# Side-chain swaps in a minibinder against an oxidoreductase gamma subunit

The target was the gamma subunit of pyruvate/ketoisovalerate oxidoreductase from Bacillota, or possibly one domain of it.

Target sequence: MKEIRIHGRGGQGAVTTSEIIVYAAVQDGKFGACFPYFGFEKKGGPVSAFVRIDERKIREKNQVYNPNCIMVIDPTLLSSVDVFVGAKEDSILVINAKSIEDIEIPKNITKVAFIDANKASMDIFGKLLPNTIVLGAFVKATGWVSFDKVREKTREVWGPKNIQALEFGFENVTVLEVNGGNNDDKN

Starting minibinder, 64 residues: GNFPFEYELGPDNVEEFMERALEALENGQITPEEFEELLKHAAVFDKKLAEEYLKKFEEWLAAQ

Backbone model:
């Protein structure tokens, strides 16, 4: 089972991002469920969204406490939220960041995918909309869902300009192995 | 029980999700604005079904 926890702020599309990932997984012939936490947080407050993907029916109906992939849409959360809590061994981090030199990455994270999605979203949209770029980076880094299915649903939900953002994230993410871990890209 | 919006949402359970949301609205557990937000999420998986529940929501509002 692949388990994803997505960290963002209210209004940054973390919940919708989880839904697009689940949609793409099901279109790939897998089982997917998202667990959008509808706490109705005010704009700007921390938000988490949760995804499960498996080859078998998903019976879990709770939040993802032990992810093997962590997505960080808004890196300002690193100062106030432990985005790494409960992460499994050999977990993957996908993060909106210009650099990871100043990020304290725990030993159980063995793959880091990062991209300056703030700059990219300013270049593409003229405003700070990093979520679709981080989604593209996620698809590249994990290969857990088909890019074409994510792209089709992204176009439907957020419109065609977000395709440029998605493609940018997919093509331009930097992927590093860290903490001496093996790259485990199996199911 | 569990609050219905802590349950999973996916392509195969949109109707169950929306029925629980409508019940929560009718019981005063969520606001009309919160119900509208849940409609947007359901529409990601099933636009036609979300439109059917939008009509049910409008009928409920008119009866208040």
């Amino acid at each position: 089972m692949k388990e994803i926890r997505i960290h963002g702020r209210g209004g940054q599309g973390a919940v919708t991002t989880s839904e697009i990932i689940v949609y793409a997984a099901v279109q790939d012939g897998k089982f997917g469920a998202c667990f959008p936490y509808f706490g109705f947080e005010k704009k700007g407050g921390p938000v988490s969204a949760f995804v499960r993907i498996d080859e078998r029916k998903i019976r879990e109906k709770n939040q993802v406490y032990n992810p093997n992939c962590i997505m960080v849409i808004d890196p300002t959360l690193l100062s106030s939220v432990d985005v790494f809590v409960g992460a499994k061994e050999d977990s993957i981090l996908v993060i909106n960041a210009k650099s990871i030199e100043d990020i304290e990455i725990p030993k159980n994270i063995t793959k880091v995918a990062f991209i300056d999605a703030n700059k990219a979203s300013m270049d593409i949209f003229g405003k700070l909309l990093p979520n679709t770029i981080v989604l593209g980076a996620f698809v590249k880094a994990t290969g857990w869902v088909s890019f074409d299915k994510v792209r089709e649903k992204t176009r439907e939900v957020w419109g065609p300009k977000n395709i440029q953002a998605l493609e940018f994230g997919f093509e331009n993410v930097t992927v590093l192995e860290v903490n001496g871990g093996n790259n485990d890209d199996k199911n | 029980g569990n609050f219905p919006f802590e349950y999973e949402l996916g392509p195969d359970n949109v109707e169950e999700f929306m029925e629980r949301a409508l019940e929560a609205l009718e019981n005063g557990q969520i606001t009309p604005e919160e119900f509208e937000e849940l409609l947007k999420h359901a529409a990601v998986f099933d636009k036609k079904l979300a439109e059917e529940y939008l009509k049910k929501f409008e009928e409920w509002l008119a009866a208040q």

The target's site combined a helical face bearing Glu19, Val22, Tyr23 and Val26, a strand from Gly32 to Cys34, and an aromatic-rich loop from Phe35 to Phe40. Its Lys153, Glu156 and Val157 supplied another helical patch.

The starting binder laid its N-terminal loop along the strand and set its second helix against the target's helical face and aromatic loop. All structures and binding changes described here were computational predictions, not observations.

## 1. E6Q/L9W

E6Q/L9W was predicted to enhance affinity. Binder Trp9 kept leucine's backbone hydrogen bond with target Cys34 and its packing on Pro36, while the larger indole added packing on target Cys34 and Glu19 and a hydrogen bond to the latter. Binder Gln6 only grazed the target, and binder Phe5 lost contact with target Phe38. Neither swap was tested alone, and both entered the baseline, the best design so far.

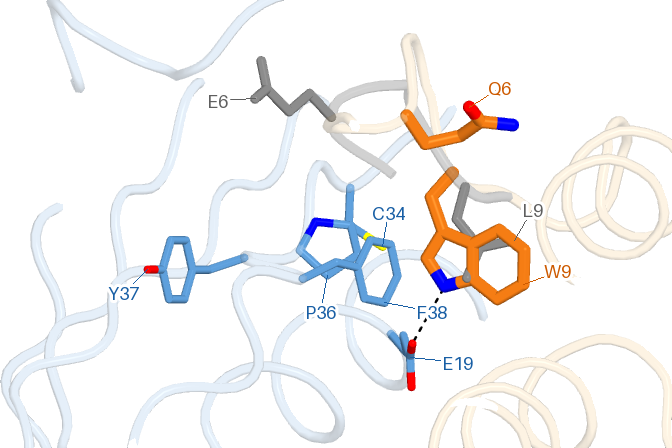
L9W and E6Q near target Glu19, Cys34 and Pro36, with old side chains gray, new ones orange and target residues blue. Throughout, dashed lines are the polar contacts of just the one model drawn; some don't hold up in repeat predictions, and the text doesn't count them.

## 2. P11G

Of the baseline and the P11G variant, the better predicted binder was the baseline. Binder Pro11 had rested on target Val26, and the variant could not be placed reliably. Glycine probably gave up that contact while loosening the loop.

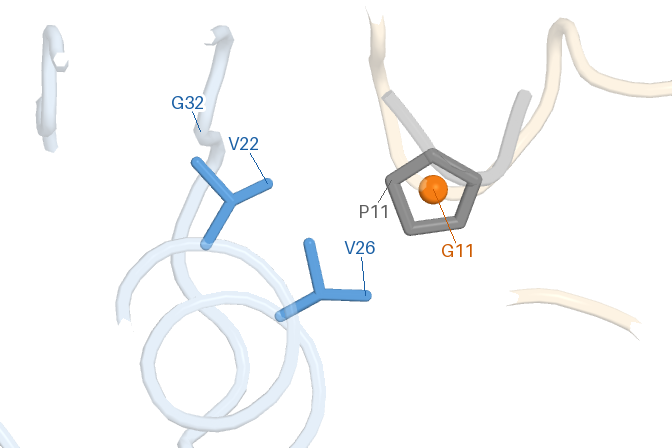
P11G near target Val22, Val26 and Gly32.

## 3. F17I/E37L/H41K

After F17I/E37L/H41K, the binder was predicted to hold on far more loosely, with no dependable pose. Binder Phe17 had met target Phe38, and binder His41 had packed against target Val15 and hydrogen-bonded to Glu19. Either loss seemed a likelier cause than replacing binder Glu37, which only brushed target Phe40.

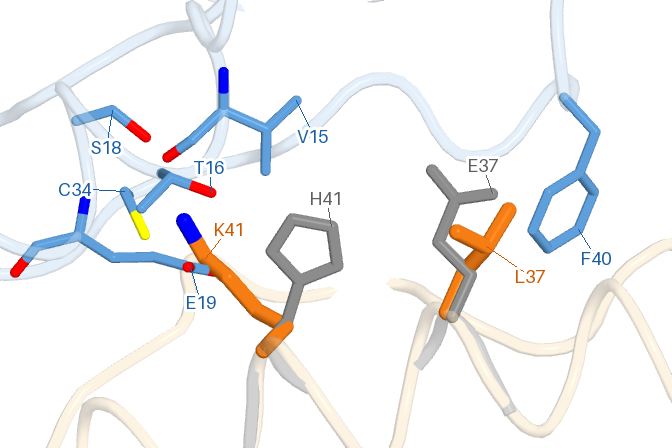
H41K and E37L, laid onto the earlier pose, near target Val15, Glu19 and Phe40.

## 4. W9V/P11G

W9V/P11G reduced computed affinity and left the binding arrangement uncertain. Valine was presumably too short to reach target Glu19 as binder Trp9 had, but P11G was already unfavorable alone, so valine's share was unclear.

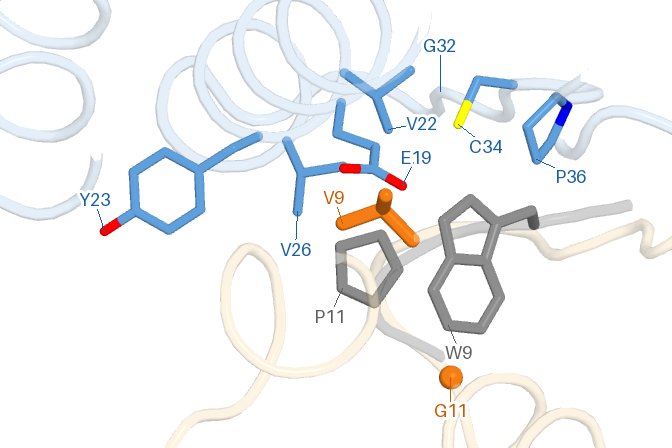
W9V and P11G, laid onto the earlier pose, near target Glu19, Val26 and Cys34.

## 5. F5V/G10Q

Between the baseline and F5V/G10Q, the baseline was by far the better predicted binder. No trustworthy pose emerged. The old contacts explained little, since binder Phe5 had no stable partner and binder Gly10 only skimmed target Val22 and Gly32.

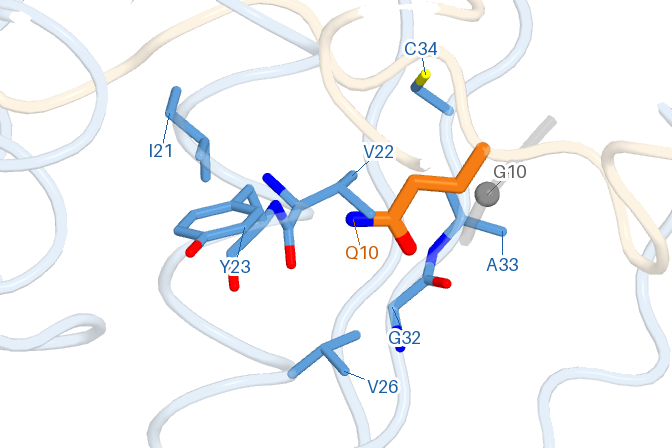
G10Q, laid onto the earlier pose, near target Val22, Gly32 and Ala33.

## 6. E8F/H41K/F45H

With E8F/H41K/F45H, the modelled grip was far looser, and the binder's position was unresolved. Binder Glu8 had formed a salt bridge with target Lys61, binder His41 a hydrogen bond with target Glu19, and binder Phe45 contacts with target Glu19, Val22 and Tyr23. Charge pairing, polar geometry and hydrophobic burial could all have suffered.

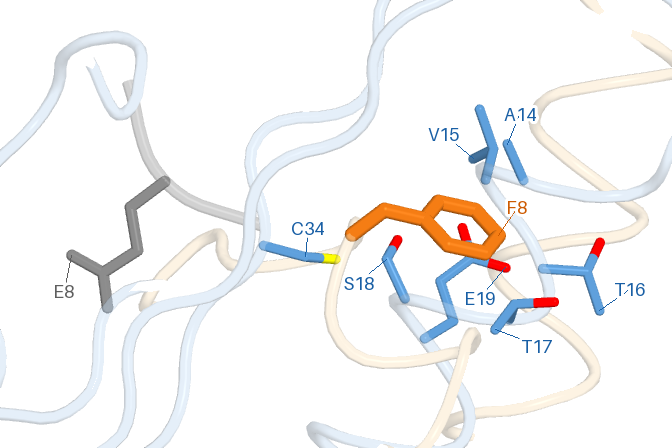
E8F, laid onto the earlier pose, with target Ala14 through Glu19 and Cys34.

## 7. G1S/W9L/V44I

G1S/W9L/V44I was an affinity-enhancing change in the prediction. Binder Ile44 kept valine's contacts with target Glu19, Lys153 and Val157, perhaps filling that patch better. The restored binder Leu9 gave up target Glu19 but retained the backbone bond to Cys34, while binder Ser1 made no lasting contact.

Nearby, binder Phe5 gained packing and a backbone hydrogen bond with target Phe38, and binder Gln6 bonded to the backbone of target Phe35. A better-seated loop may therefore have outweighed the lost tryptophan contacts. All three swaps were carried forward.

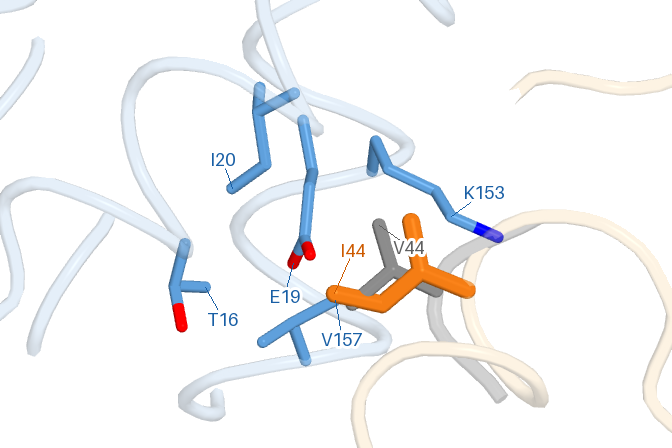
V44I near target Glu19, Lys153 and Val157.

## 8. P11F/L38I

Set against P11F/L38I, the baseline was expected to bind much better. Binder Pro11 had touched target Val26, and binder Leu38 had lain against target Phe38 and Phe40. Without a credible pose for the variant, this result could not say which patch had suffered.

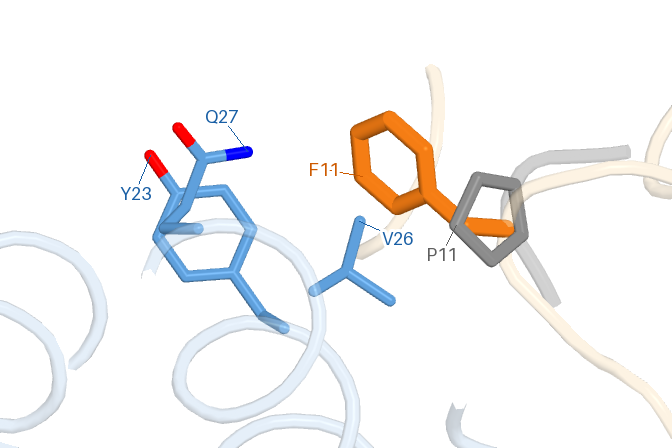
P11F near target Tyr23, Val26 and Gln27.

## 9. P11F/E34L

After P11F/E34L, the binder was predicted to hold on more loosely. Binder Phe11 reached target Tyr23 as well as Val26, and binder Leu34 met target Phe38 where glutamate had met Phe40. Target Phe40 also lost binder Leu38 and gained binder Pro4. New hydrophobic contacts evidently did not guarantee a better fit.

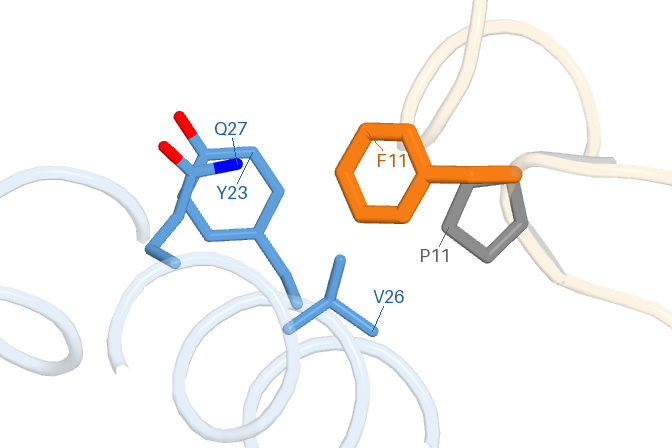
P11F beside target Tyr23, Val26 and Gln27.

## 10. E34L/L38I

E34L/L38I enhanced computed affinity and became the baseline. Both binder positions left target Phe40 and now converged on Phe38, while binder Phe17 gained target Pro36. A snugger hydrophobic cluster around target Phe38 was a plausible reason. Each swap had lost when paired with P11F, which cast suspicion on that phenylalanine.

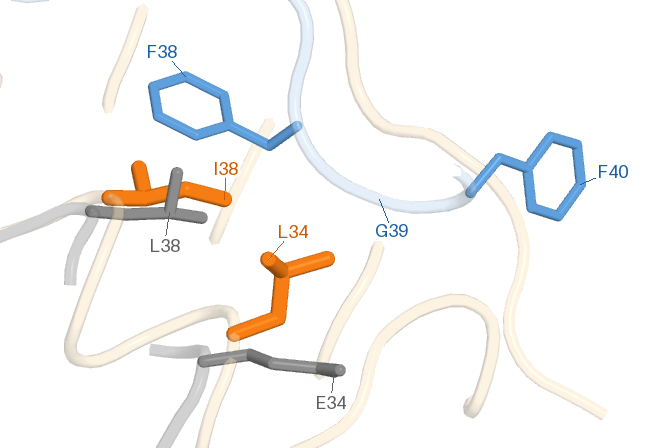
E34L and L38I near target Phe38, Gly39 and Phe40.

## 11. P11I

Of the baseline and P11I, the better predicted binder was the variant, which was carried forward. Binder Ile11 kept target Val26 and added Tyr23. Phenylalanine had reached the same residues, so isoleucine's advantage may have come from its more compact shape.

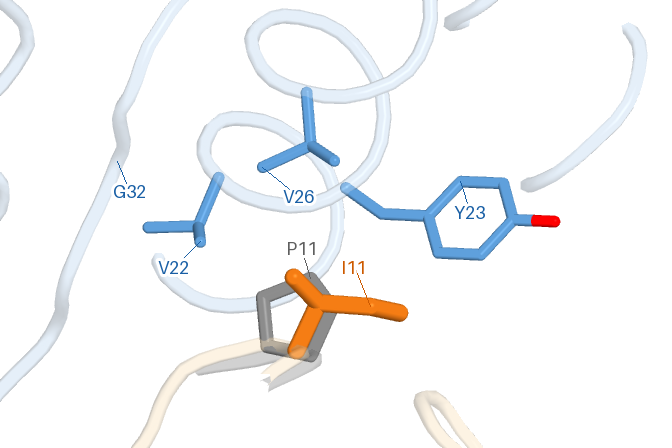
P11I near target Val22, Tyr23 and Val26.

## 12. L9E

After L9E, the predicted hold was far looser, with no convincing pose. Binder Leu9 had nestled against target Cys34 and Pro36. A carboxylate there would probably have been costly to bury and might have been repelled by target Glu19.

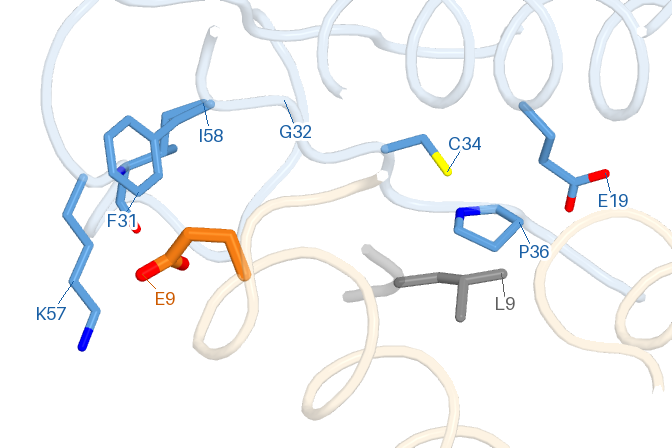
L9E, laid onto the earlier pose, near target Glu19, Cys34 and Pro36.

## 13. L9V

L9V sharply reduced modelled affinity. Binder Val9 kept the backbone bond with target Cys34 and the contact with Pro36, but stopped packing on Cys34. Among other shifts, binder Gln6 lost its bond to target Phe35, and binder Phe45 lost target Tyr23. The shorter, beta-branched side chain seemed to unsettle contacts well beyond its own.

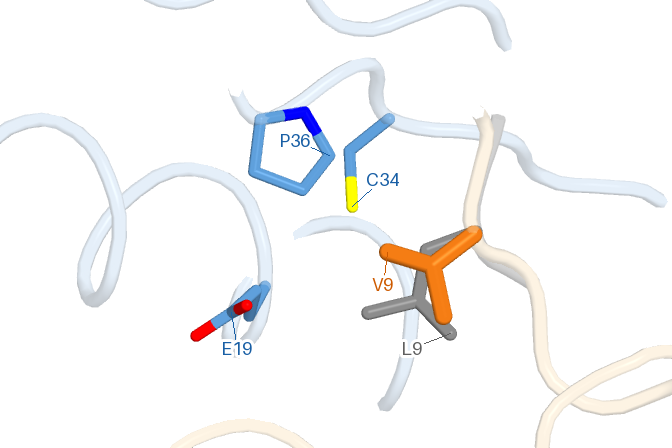
L9V near target Glu19, Cys34 and Pro36.

## 14. F17I

Between the baseline and F17I, predicted binding strongly favored the baseline. Binder Phe17, in the first helix, had spanned target Pro36 and Phe38, and the variant had no reliable placement. Isoleucine probably lacked the ring's reach and flat surface.

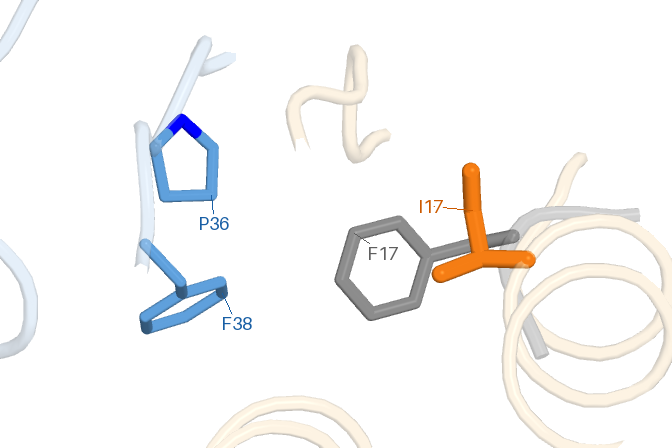
F17I near target Pro36 and Phe38.

## 15. L9F

With L9F, the binder was expected to hold on far more loosely, and its pose was uncertain. A rigid ring may have fitted poorly where leucine met target Cys34 and Pro36. Size alone could not explain this, because tryptophan had been accommodated in an earlier baseline, perhaps helped by its hydrogen bond to target Glu19.

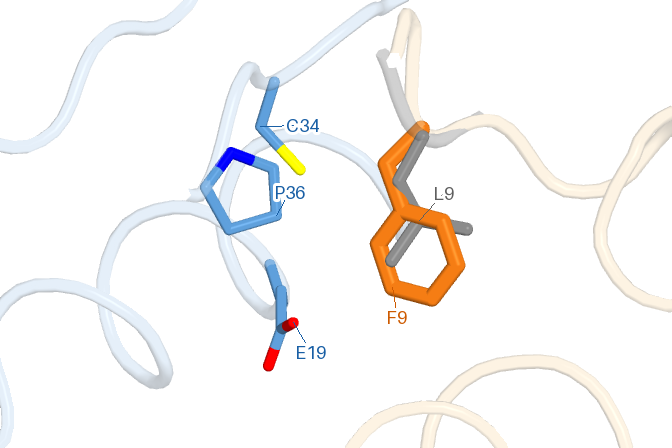
L9F near target Glu19, Cys34 and Pro36.

## 16. I38L/F45L

I38L/F45L greatly reduced predicted affinity and gave no dependable complex. Binder Ile38 had touched target Phe38, while binder Phe45 had covered target Glu19, Val22, Tyr23 and Cys34. Since earlier baselines carried Leu38, losing the ring was the likelier cause, though it was not isolated.

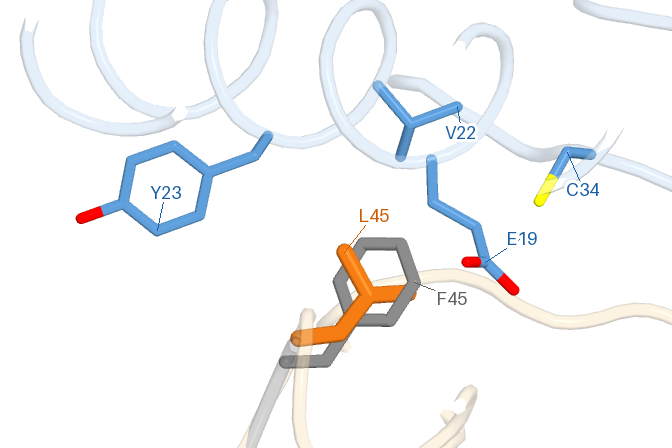
F45L near target Glu19, Val22, Tyr23 and Cys34.

## 17. L34Y

Compared with L34Y, the baseline was computed to be much the better binder. Binder Leu34 had leaned on target Phe38, and the variant could not be positioned with confidence. Tyrosine may have been too bulky for that cluster.

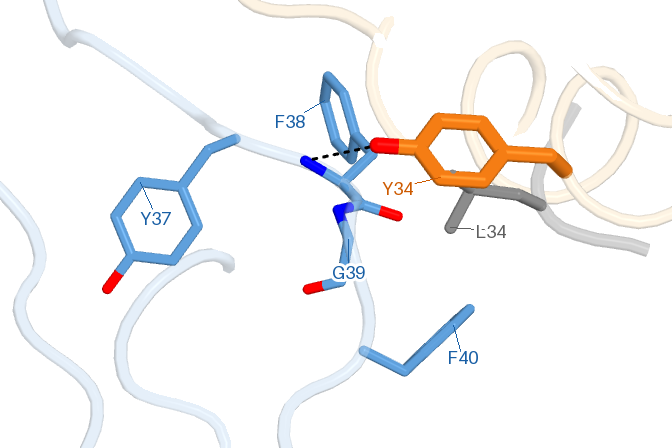
L34Y near target Tyr37, Phe38 and Phe40.

## 18. G10L

After G10L, the modelled hold was looser than the baseline's. Where glycine had grazed target Gly32, binder Leu10 packed against target Ala33. Binder Leu9 gained target Glu19, but binder Phe17 lost target Phe38, suggesting that added bulk in the loop disturbed a more valuable contact.

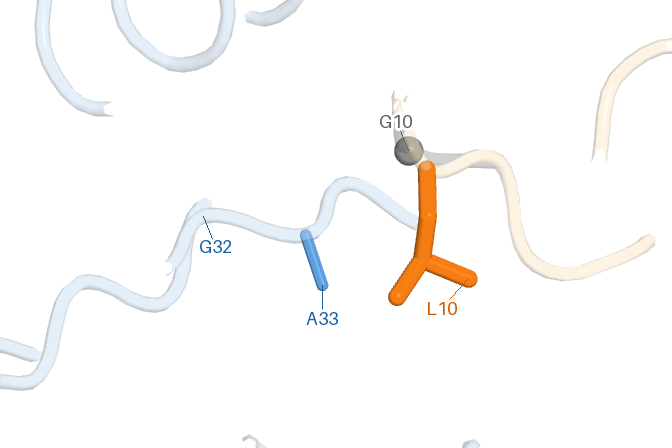
G10L near target Gly32 and Ala33.

## What this target wanted from a binder

The best design was variant 11, which differed from the start by G1S/E6Q/P11I/E34L/L38I/V44I. It was predicted to bind far better than the starting design, with moderate confidence in its interface.

Final sequence: SNFPFQYELGIDNVEEFMERALEALENGQITPELFEEILKHAAIFDKKLAEEYLKKFEEWLAAQ

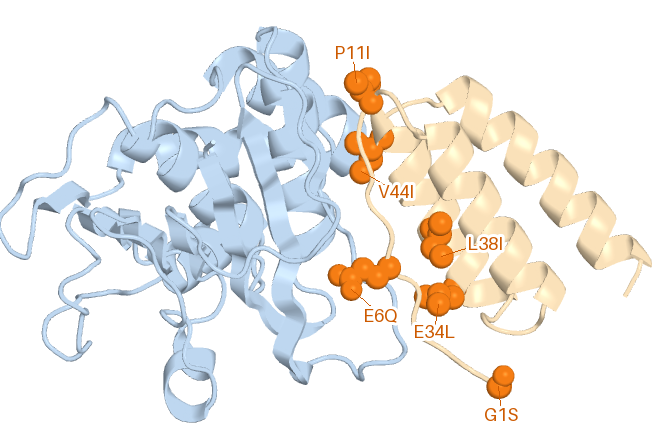
The final complex, with the target pale blue, the binder pale orange and side chains that differ from the start as orange spheres.

The predictions favored a binder loop hydrogen-bonded to the target's backbone through binder Phe5, Gln6 and Leu9. In that loop they preferred leucine at position 9, glycine at 10 and isoleucine at 11, the last against target Tyr23 and Val26. Around target Phe38, they favored an aromatic ring at binder position 17 and aliphatic side chains at 34 and 38.

With less direct support, because these positions changed only in combination, they favored binder His41 bonding to target Glu19, binder Ile44 against target Lys153 and Val157, and binder Phe45 over the helical face. Binder Lys47 paired with target Glu156 but was never varied.

The predictions argued against glutamate, valine or phenylalanine at binder position 9, bulk at 10, glycine and probably phenylalanine at 11, tyrosine at 34, and giving up the phenylalanine at 17 or, probably, at 45.